# A nanobody against a DUF2508 domain-containing protein

The target is a DUF2508 domain-containing protein from Eubacteriales: MRRKKDSLYQAKQELLREIEEVKTSLAIAHSNFDNVNDPDLVDSCIYEMTAIQYKYKYLLRRMRQFEGESTPMRSIR

The starting nanobody, numbered sequentially along its chain: DVQLVESGGGLVQPGGSLRLSCAASGDTISGKYMGWYRQAPGKQRELVATILSSGSTKYADSVKGRFTISRDNAKNTVYLQMNSLRPEDTAVYYCNALDFRGPILIGQYWGQGTLVTVSS

This is the structural model for those sequences.
């Protein structure tokens, strides 16, 4: 009977974990940009940060959708 | 958003000096990562100099000791002082701004460029 809440809880916990992983990746990418020594790699660092930010934005939107549901229409997902 | 307009390019003899300016409007440069890039005909754009949000500067090896990046926050302007110019410094020079909120890049802005020609 409590297994249904466990499934929703597990899905939310996985999303939270993904968000923390992306935040860590973004901090690392920003540090790489701050410390880049080779001028040919500067644009690569900027593109990398940008890509990670798009994933971060997506995950934050997913979390807002998850938290905003008062009726679990999308919980079937 | 910030708009960037470069000026100060021109024709100069080898060994000469120029000072490029990058005037910003619409937002402050304070706290932004500012940089100068250049692109010679047929070559990839390359970093010349940056000034980080900490105030530290970094330079490409080819310009170290000859070029100096600086900022004047009161005038909302970034400068590139170029000394001991060489023909290989001939390029269009672009100003760049990166705006961060923590580790998040919230904006990247470019100017239109200013041409520097070093020729005898």
């Amino acid at each position: 009977m409590r297994r249904k809440k466990d499934s929703l809880y597990q899905a939310k916990q996985e999303l939270l974990r993904e968000i923390e992983e992306v935040k860590t990746s973004l901090a690392i990418a920003h540090s790489n940009f701050d410390n880049v020594n080779d001028p040919d790699l500067v644009d690569s660092c900027i593109y990398e940060m940008t890509a990670i930010q798009y994933k971060y934005k997506y995950l934050l939107r997913r979390m807002r959708q998850f938290e905003g549901e008062s009726t679990p229409m999308r919980s079937i997902r | 958003d910030v708009q960037l307009v470069e000026s100060g390019g021109g024709l100069v003899q080898p060994g000469g000096s120029l000072r490029l300016s990058c005037a910003a409007s619409g937002d402050t440069i304070s706290g932004k990562y500012m940089g100068w890039y250049r692109q010679a005909p047929g070559k990839q754009r390359e970093l010349v100099a940056t000034i980080l949000s900490s105030g530290s500067t970094k330079y490409a090896d080819s310009v170290k000791g000859r070029f100096t990046i600086s900022r004047d926050n009161a005038k909302n302007t970034v400068y590139l002082q170029m000394n001991s110019l060489r023909p290989e410094d001939t390029a269009v020079y672009y100003c760049n701004a990166l705006d961060f909120r923590g580790p998040i890049l919230i904006g990247q802005y470019w100017g239109q460029g200013t041409l520097v020609t070093v020729s005898s």

All structures and outcomes here are computed predictions, with no experimental confirmation.

## 1. L52→K + L98→Y

The swaps replace leucines in the binder's CDR2 and CDR3 loops. Their original contacts are unknown, because the starting design cannot be placed reliably on the target.

The mutant is a better predicted binder and becomes the incumbent, the design on which further swaps are made. K52 forms a salt bridge with target D34, while Y98 rests against target F33 and I46. Charge pairing and nonpolar burial could each help, but their shares cannot be separated.

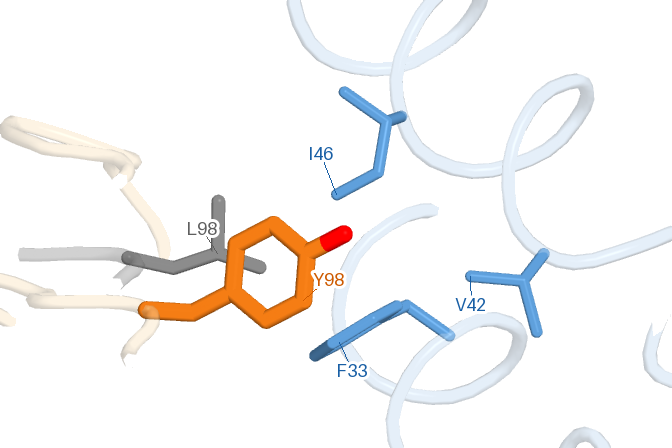
L98→Y near target F33, V42 and I46, with the old side chain gray, the new one orange and target residues blue. These views use one predicted model apiece and draw its polar contacts as dashes; some don't hold up in repeat predictions, and the text doesn't count them.

## 2. Y98→H + P103→L

In CDR3, Y98 covers target F33 and I46, and P103 lies against target L26 and H30.

The result is a predicted loss, with no dependable pose, and the incumbent stays. Histidine may be too polar for the patch under position 98, or removing proline may loosen the loop.

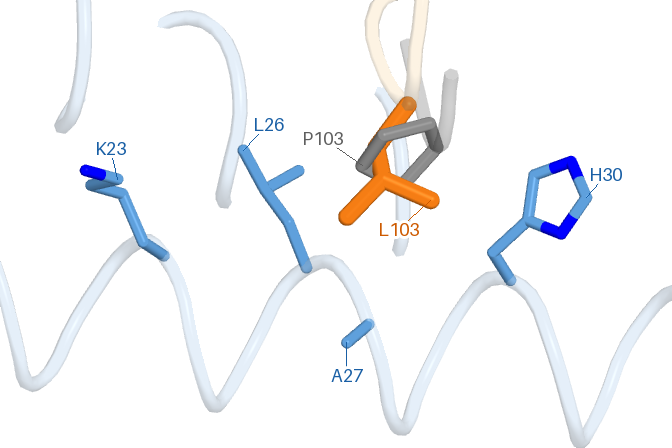
P103→L beside target K23, L26, A27 and H30.

## 3. F100→Y + G102→S

Binder F100 nestles among target H30, F33 and M49. Nearby in CDR3, G102 only grazes target H30.

This mutant is a far poorer predicted binder, and its position on the target is uncertain. Both swaps add a hydroxyl group. Tyrosine's might be buried without a partner, while serine might disfavor a backbone turn that glycine allows.

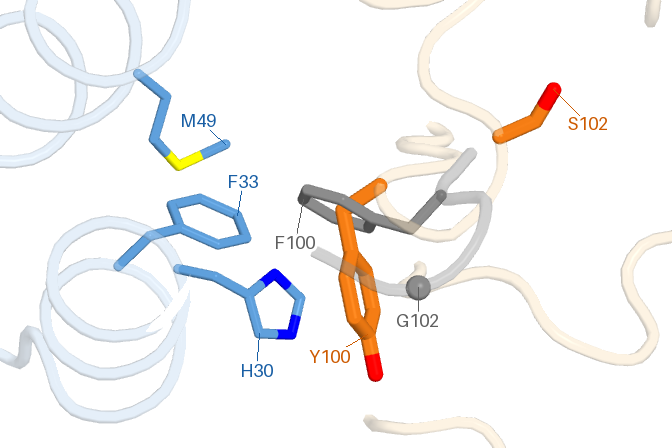
F100→Y + G102→S overlaid on the incumbent's pose, with target H30, F33 and M49.

## 4. K58→A + I104→M + L105→H

K58 in CDR2 hydrogen-bonds to the backbone of target D34 and N35. In CDR3, I104 leans on target Q53, and L105 touches target I46 while its backbone bonds to Q53.

A large predicted loss follows, and no reliable pose emerges. Alanine cannot make lysine's hydrogen bonds, but two CDR3 contacts are altered too, so the cause remains open.

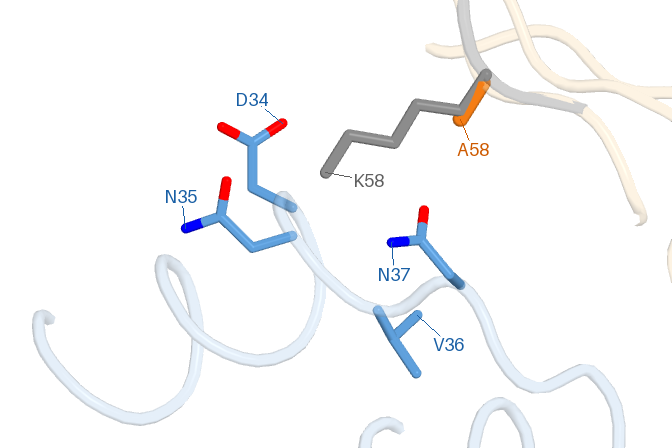
K58→A overlaid on the incumbent's pose, with target D34, N35, V36 and N37.

## 5. Y33→H + K52→D + L105→V

Binder Y33, in CDR1, lies against target F33 and D34. K52 pairs with that same aspartate, and L105 meets target I46 and Q53.

The mutant is a much poorer predicted binder, without a trustworthy pose. Placing a negative charge near target D34 plausibly turns attraction into repulsion, although the smaller side chains at 33 and 105 may contribute.

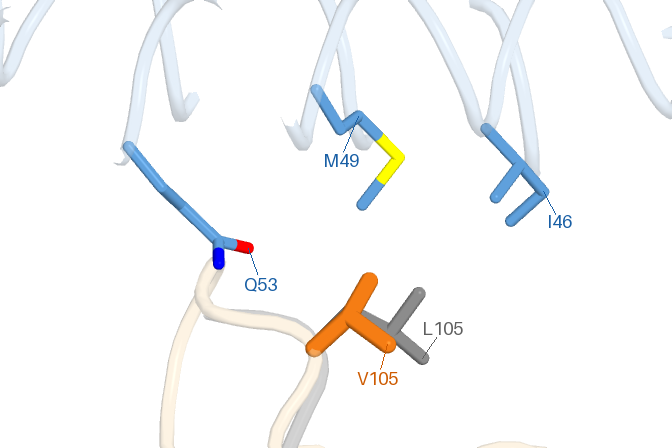
L105→V near target I46, M49 and Q53.

## 6. Y33→F + L105→V

Binder Y33 contacts target F33 and D34, while L105 contacts target I46 and Q53.

These swaps bring a predicted loss. The binder's new phenylalanine keeps target F33 but exchanges D34 for V42. V105 moves to target M49, retaining the backbone bond to Q53. Elsewhere, framework Y37 gains a hydrogen bond to target D43 and F100 reaches target I46, but Y98 leaves target F33. The tyrosine hydroxyl at 33 may matter beside an aspartate, though this pair does not isolate it.

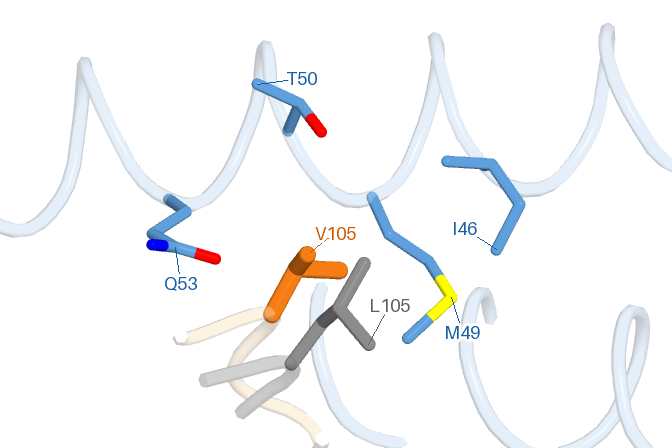
L105→V among target I46, M49, T50 and Q53.

## 7. Y33→V + F100→Y + L105→G

Binder Y33 and F100 both touch target F33, with Y33 also reaching D34 and F100 reaching H30 and M49. L105 sits against target I46.

The predicted loss is large, and the model settles on no convincing pose. Valine and glycine remove considerable nonpolar surface. F100→Y also appeared in mutant 3, which makes it suspect without proving it responsible.

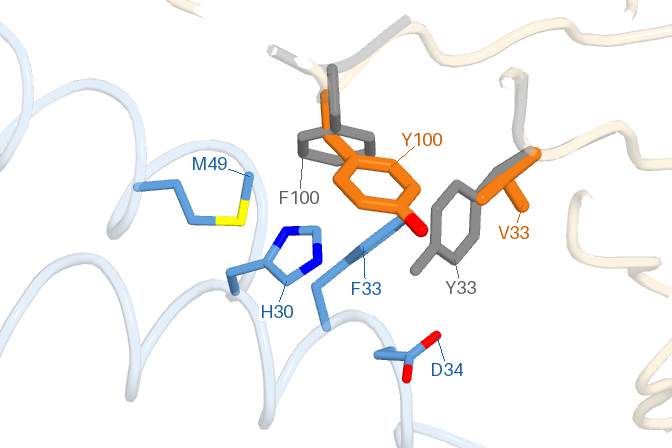
F100→Y + Y33→V overlaid on the incumbent's pose, with target H30, F33, D34 and M49.

## 8. Y98→K + F100→M

Between them, binder Y98 and F100 cover target H30, F33, I46 and M49.

Replacing both rings gives a far poorer predicted binder that cannot be placed with confidence. Lysine brings a charge to a largely nonpolar surface, and flexible methionine lacks phenylalanine's flat face. Either could weaken the packing.

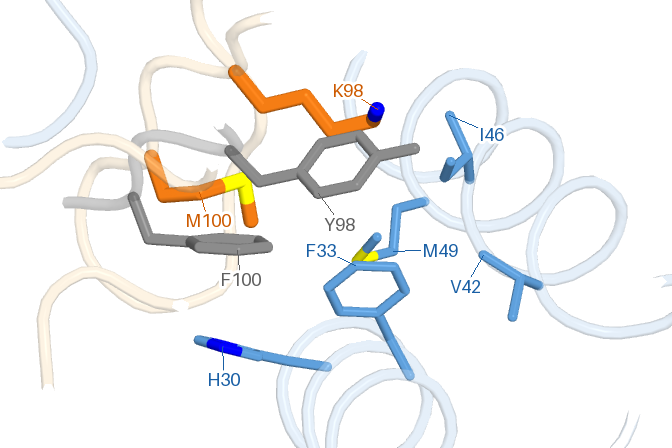
F100→M + Y98→K with target H30, F33, V42, I46 and M49.

## 9. K58→L + Y59→I + I106→L

Binder K58 donates hydrogen bonds to the backbone of target D34 and N35. Neither Y59 in CDR2 nor I106 in CDR3 touches the target consistently.

The outcome is a predicted gain, and all three swaps pass into the new incumbent. L58 settles against the target loop at V36 and N37, I59 brushes target P39, and L106 still has no lasting contact. Binder Y37 now hydrogen-bonds to target D43. K52 gives up its salt bridge and gains a bond to the backbone of target V36, while Y98 loses target F33. Leucine's fit against the loop is a plausible benefit, though the swaps share the credit.

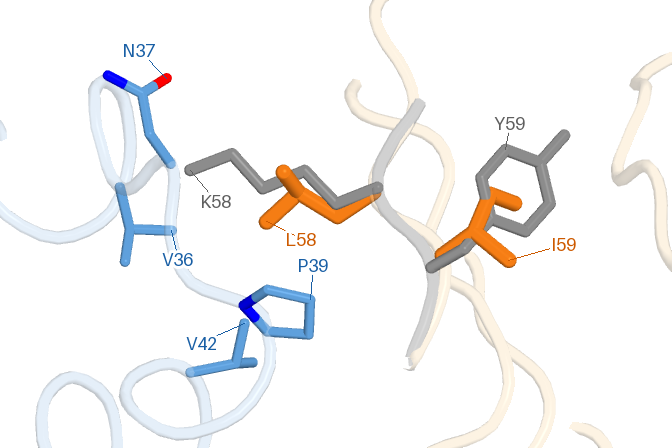
K58→L + Y59→I with target V36, N37, P39 and V42, the earlier binder overlaid on the new pose.

## 10. L58→D + I59→L

Binder L58 rests on target V36 and N37, and I59 lightly touches target P39.

This mutant is a poorer predicted binder, so the incumbent stands. D58 keeps target N37 but loses V36, while L59 grazes P39 as before. Binder Y33 and K52 press closer to target D34, and Y37 loses its packing against target D43. Aspartate probably suits this site badly, being a poor partner for valine and adding negative charge to an acidic neighborhood.

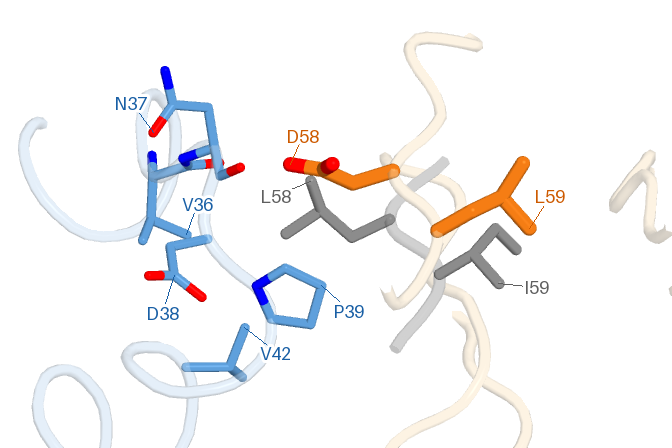
L58→D + I59→L with target V36, N37, D38, P39 and V42.

## 11. K52→R + F100→M + G102→A

Binder K52 bonds to the backbone of target D34 and V36. F100 contacts target H30, F33 and M49, and the backbone of G102 bonds to H30.

The swaps produce a large predicted loss, and the pose shifts. R52 keeps the bond to target V36, but M100 retains only H30 and A102 has no stable contact. Binder P103 moves from target H30 to Y56, and Y98 bonds to target Q53 as L105 lets go of it. The changes at 100 and 102 may have unseated CDR3.

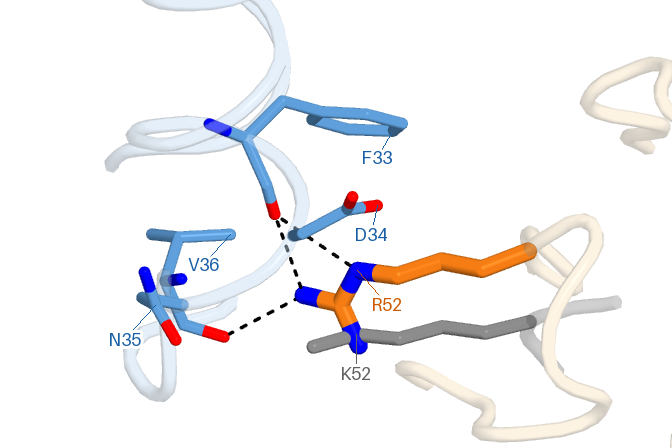
K52→R beside target F33, D34, N35 and V36.

## 12. Y98→L + I104→Y

Binder Y98 now touches only target I46, and I104 just skims target L26 and Q53.

A better predicted binder results and takes over as the incumbent. L98, the starting residue restored, contacts both target F33 and I46. Y104 lies against target Q53 and Y56. Leucine may fit its patch more neatly in this setting, while the larger ring at 104 reaches additional surface. The gain comes even though framework D61 now approaches the like-charged target D40.

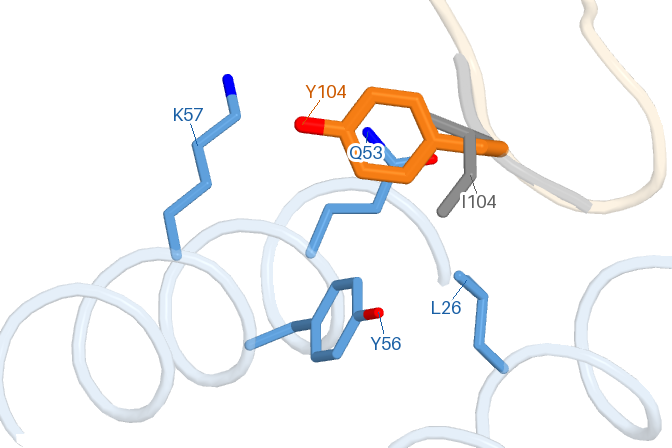
I104→Y with target L26, Q53, Y56 and K57.

## 13. P103→L + L105→N

Binder P103 sits against target L26 and H30, and L105 holds target Q53 through a backbone hydrogen bond.

The pair gives a predicted loss and is not kept. L103 contacts target A27 and H30, and Y104 picks up target K23. N105 only brushes target Q53 and K57, without the hydrogen bond. Since any residue could offer a backbone bond, its disappearance suggests a change in loop shape.

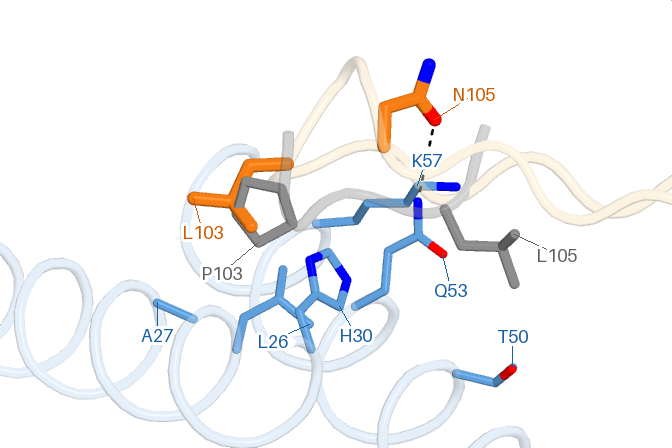
P103→L + L105→N with target L26, A27, H30, T50, Q53 and K57.

## 14. Y33→K + L98→V

Binder Y33 lies on target F33 and hydrogen-bonds to D34, while L98 spans target F33 and I46.

The mutant is a far poorer predicted binder. K33 touches target F33 and bonds to its backbone, but forms no salt bridge with D34. V98 loses target I46, and K52 loses its bond to target V36. Valine seems too short to span the patch, and lysine may be a poor substitute for the ring.

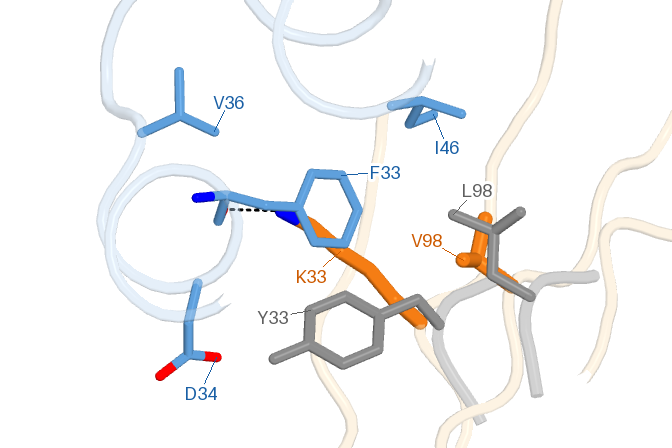
Y33→K + L98→V with target F33, D34, V36 and I46.

## 15. P103→L + L105→T

The incumbent's P103 contacts target L26 and H30, and its L105 backbone bonds to target Q53.

The change is a predicted loss. L103 makes no persistent contact, and T105 scarcely reaches target Q53, although Y104 again meets target K23. As in mutant 13, the loop may depend on proline's rigidity, leucine's bulk or both.

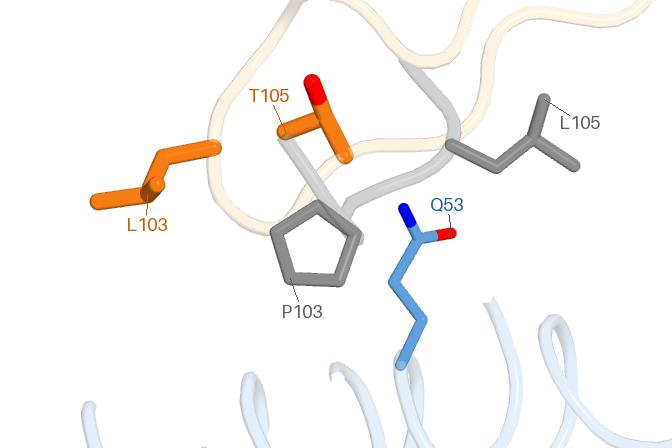
P103→L + L105→T near target Q53, with the earlier binder overlaid on the new pose.

## 16. L98→Y + F100→S

Binder L98 covers target F33 and I46, next to F100 on target H30, F33 and M49.

A large predicted loss leaves the incumbent in place. Y98 contacts target I46 and M49, and S100 makes only a backbone hydrogen bond to target H30. Neither touches target F33. Earlier incumbents accommodated Y98, so removing the ring at 100 is the likelier main cause.

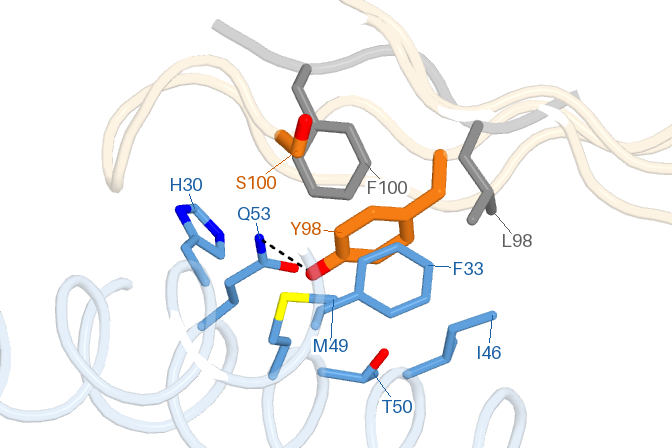
L98→Y + F100→S with target H30, F33, I46, M49, T50 and Q53.

## What the predictions favor

Mutant 12 is the best design, carrying L52→K + K58→L + Y59→I + I104→Y + I106→L relative to the start. It is a far better predicted binder than the starting nanobody, with a moderately confident modelled interface.

Its sequence: DVQLVESGGGLVQPGGSLRLSCAASGDTISGKYMGWYRQAPGKQRELVATIKSSGSTLIADSVKGRFTISRDNAKNTVYLQMNSLRPEDTAVYYCNALDFRGPYLLGQYWGQGTLVTVSS

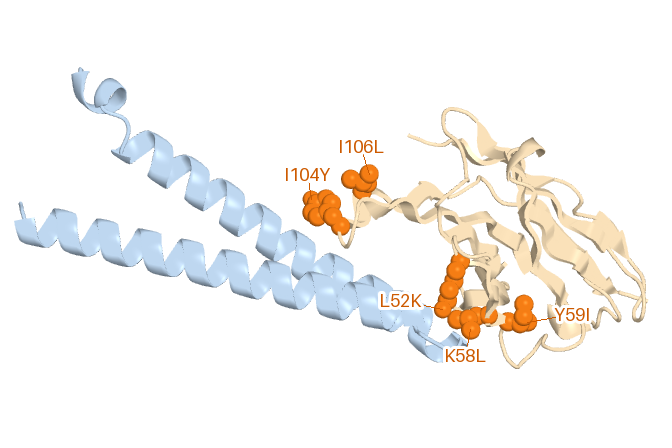
The final complex, with the target pale blue, the binder pale orange and side chains that differ from the start as orange spheres.

The predictions favor nonpolar coverage of target F33, I46 and M49, supplied by leucine at binder position 98 and phenylalanine at 100. Tyrosine at 33 joins this cluster and hydrogen-bonds to target D34. Further along CDR3, the preferred arrangement has glycine at 102, proline at 103 against target L26 and H30, tyrosine at 104 against Q53 and Y56, and leucine at 105 with its backbone bonded to Q53.

Around the target's loop, the models favor lysine at binder 52 for backbone hydrogen bonds to D34 and V36, and leucine at 58 against V36, N37 and P39. The framework participates too, with L47 on target P39 and V42, and Y37 bonded to target D43. Binder positions 59 and 106 contribute little direct contact.

Because swaps always came in groups, these preferences remain inferences. The predictions argue against aspartate at binder 52 or 58, small or polar replacements at 98, and replacing Y33, F100, G102, P103 or L105 with the residues tried here.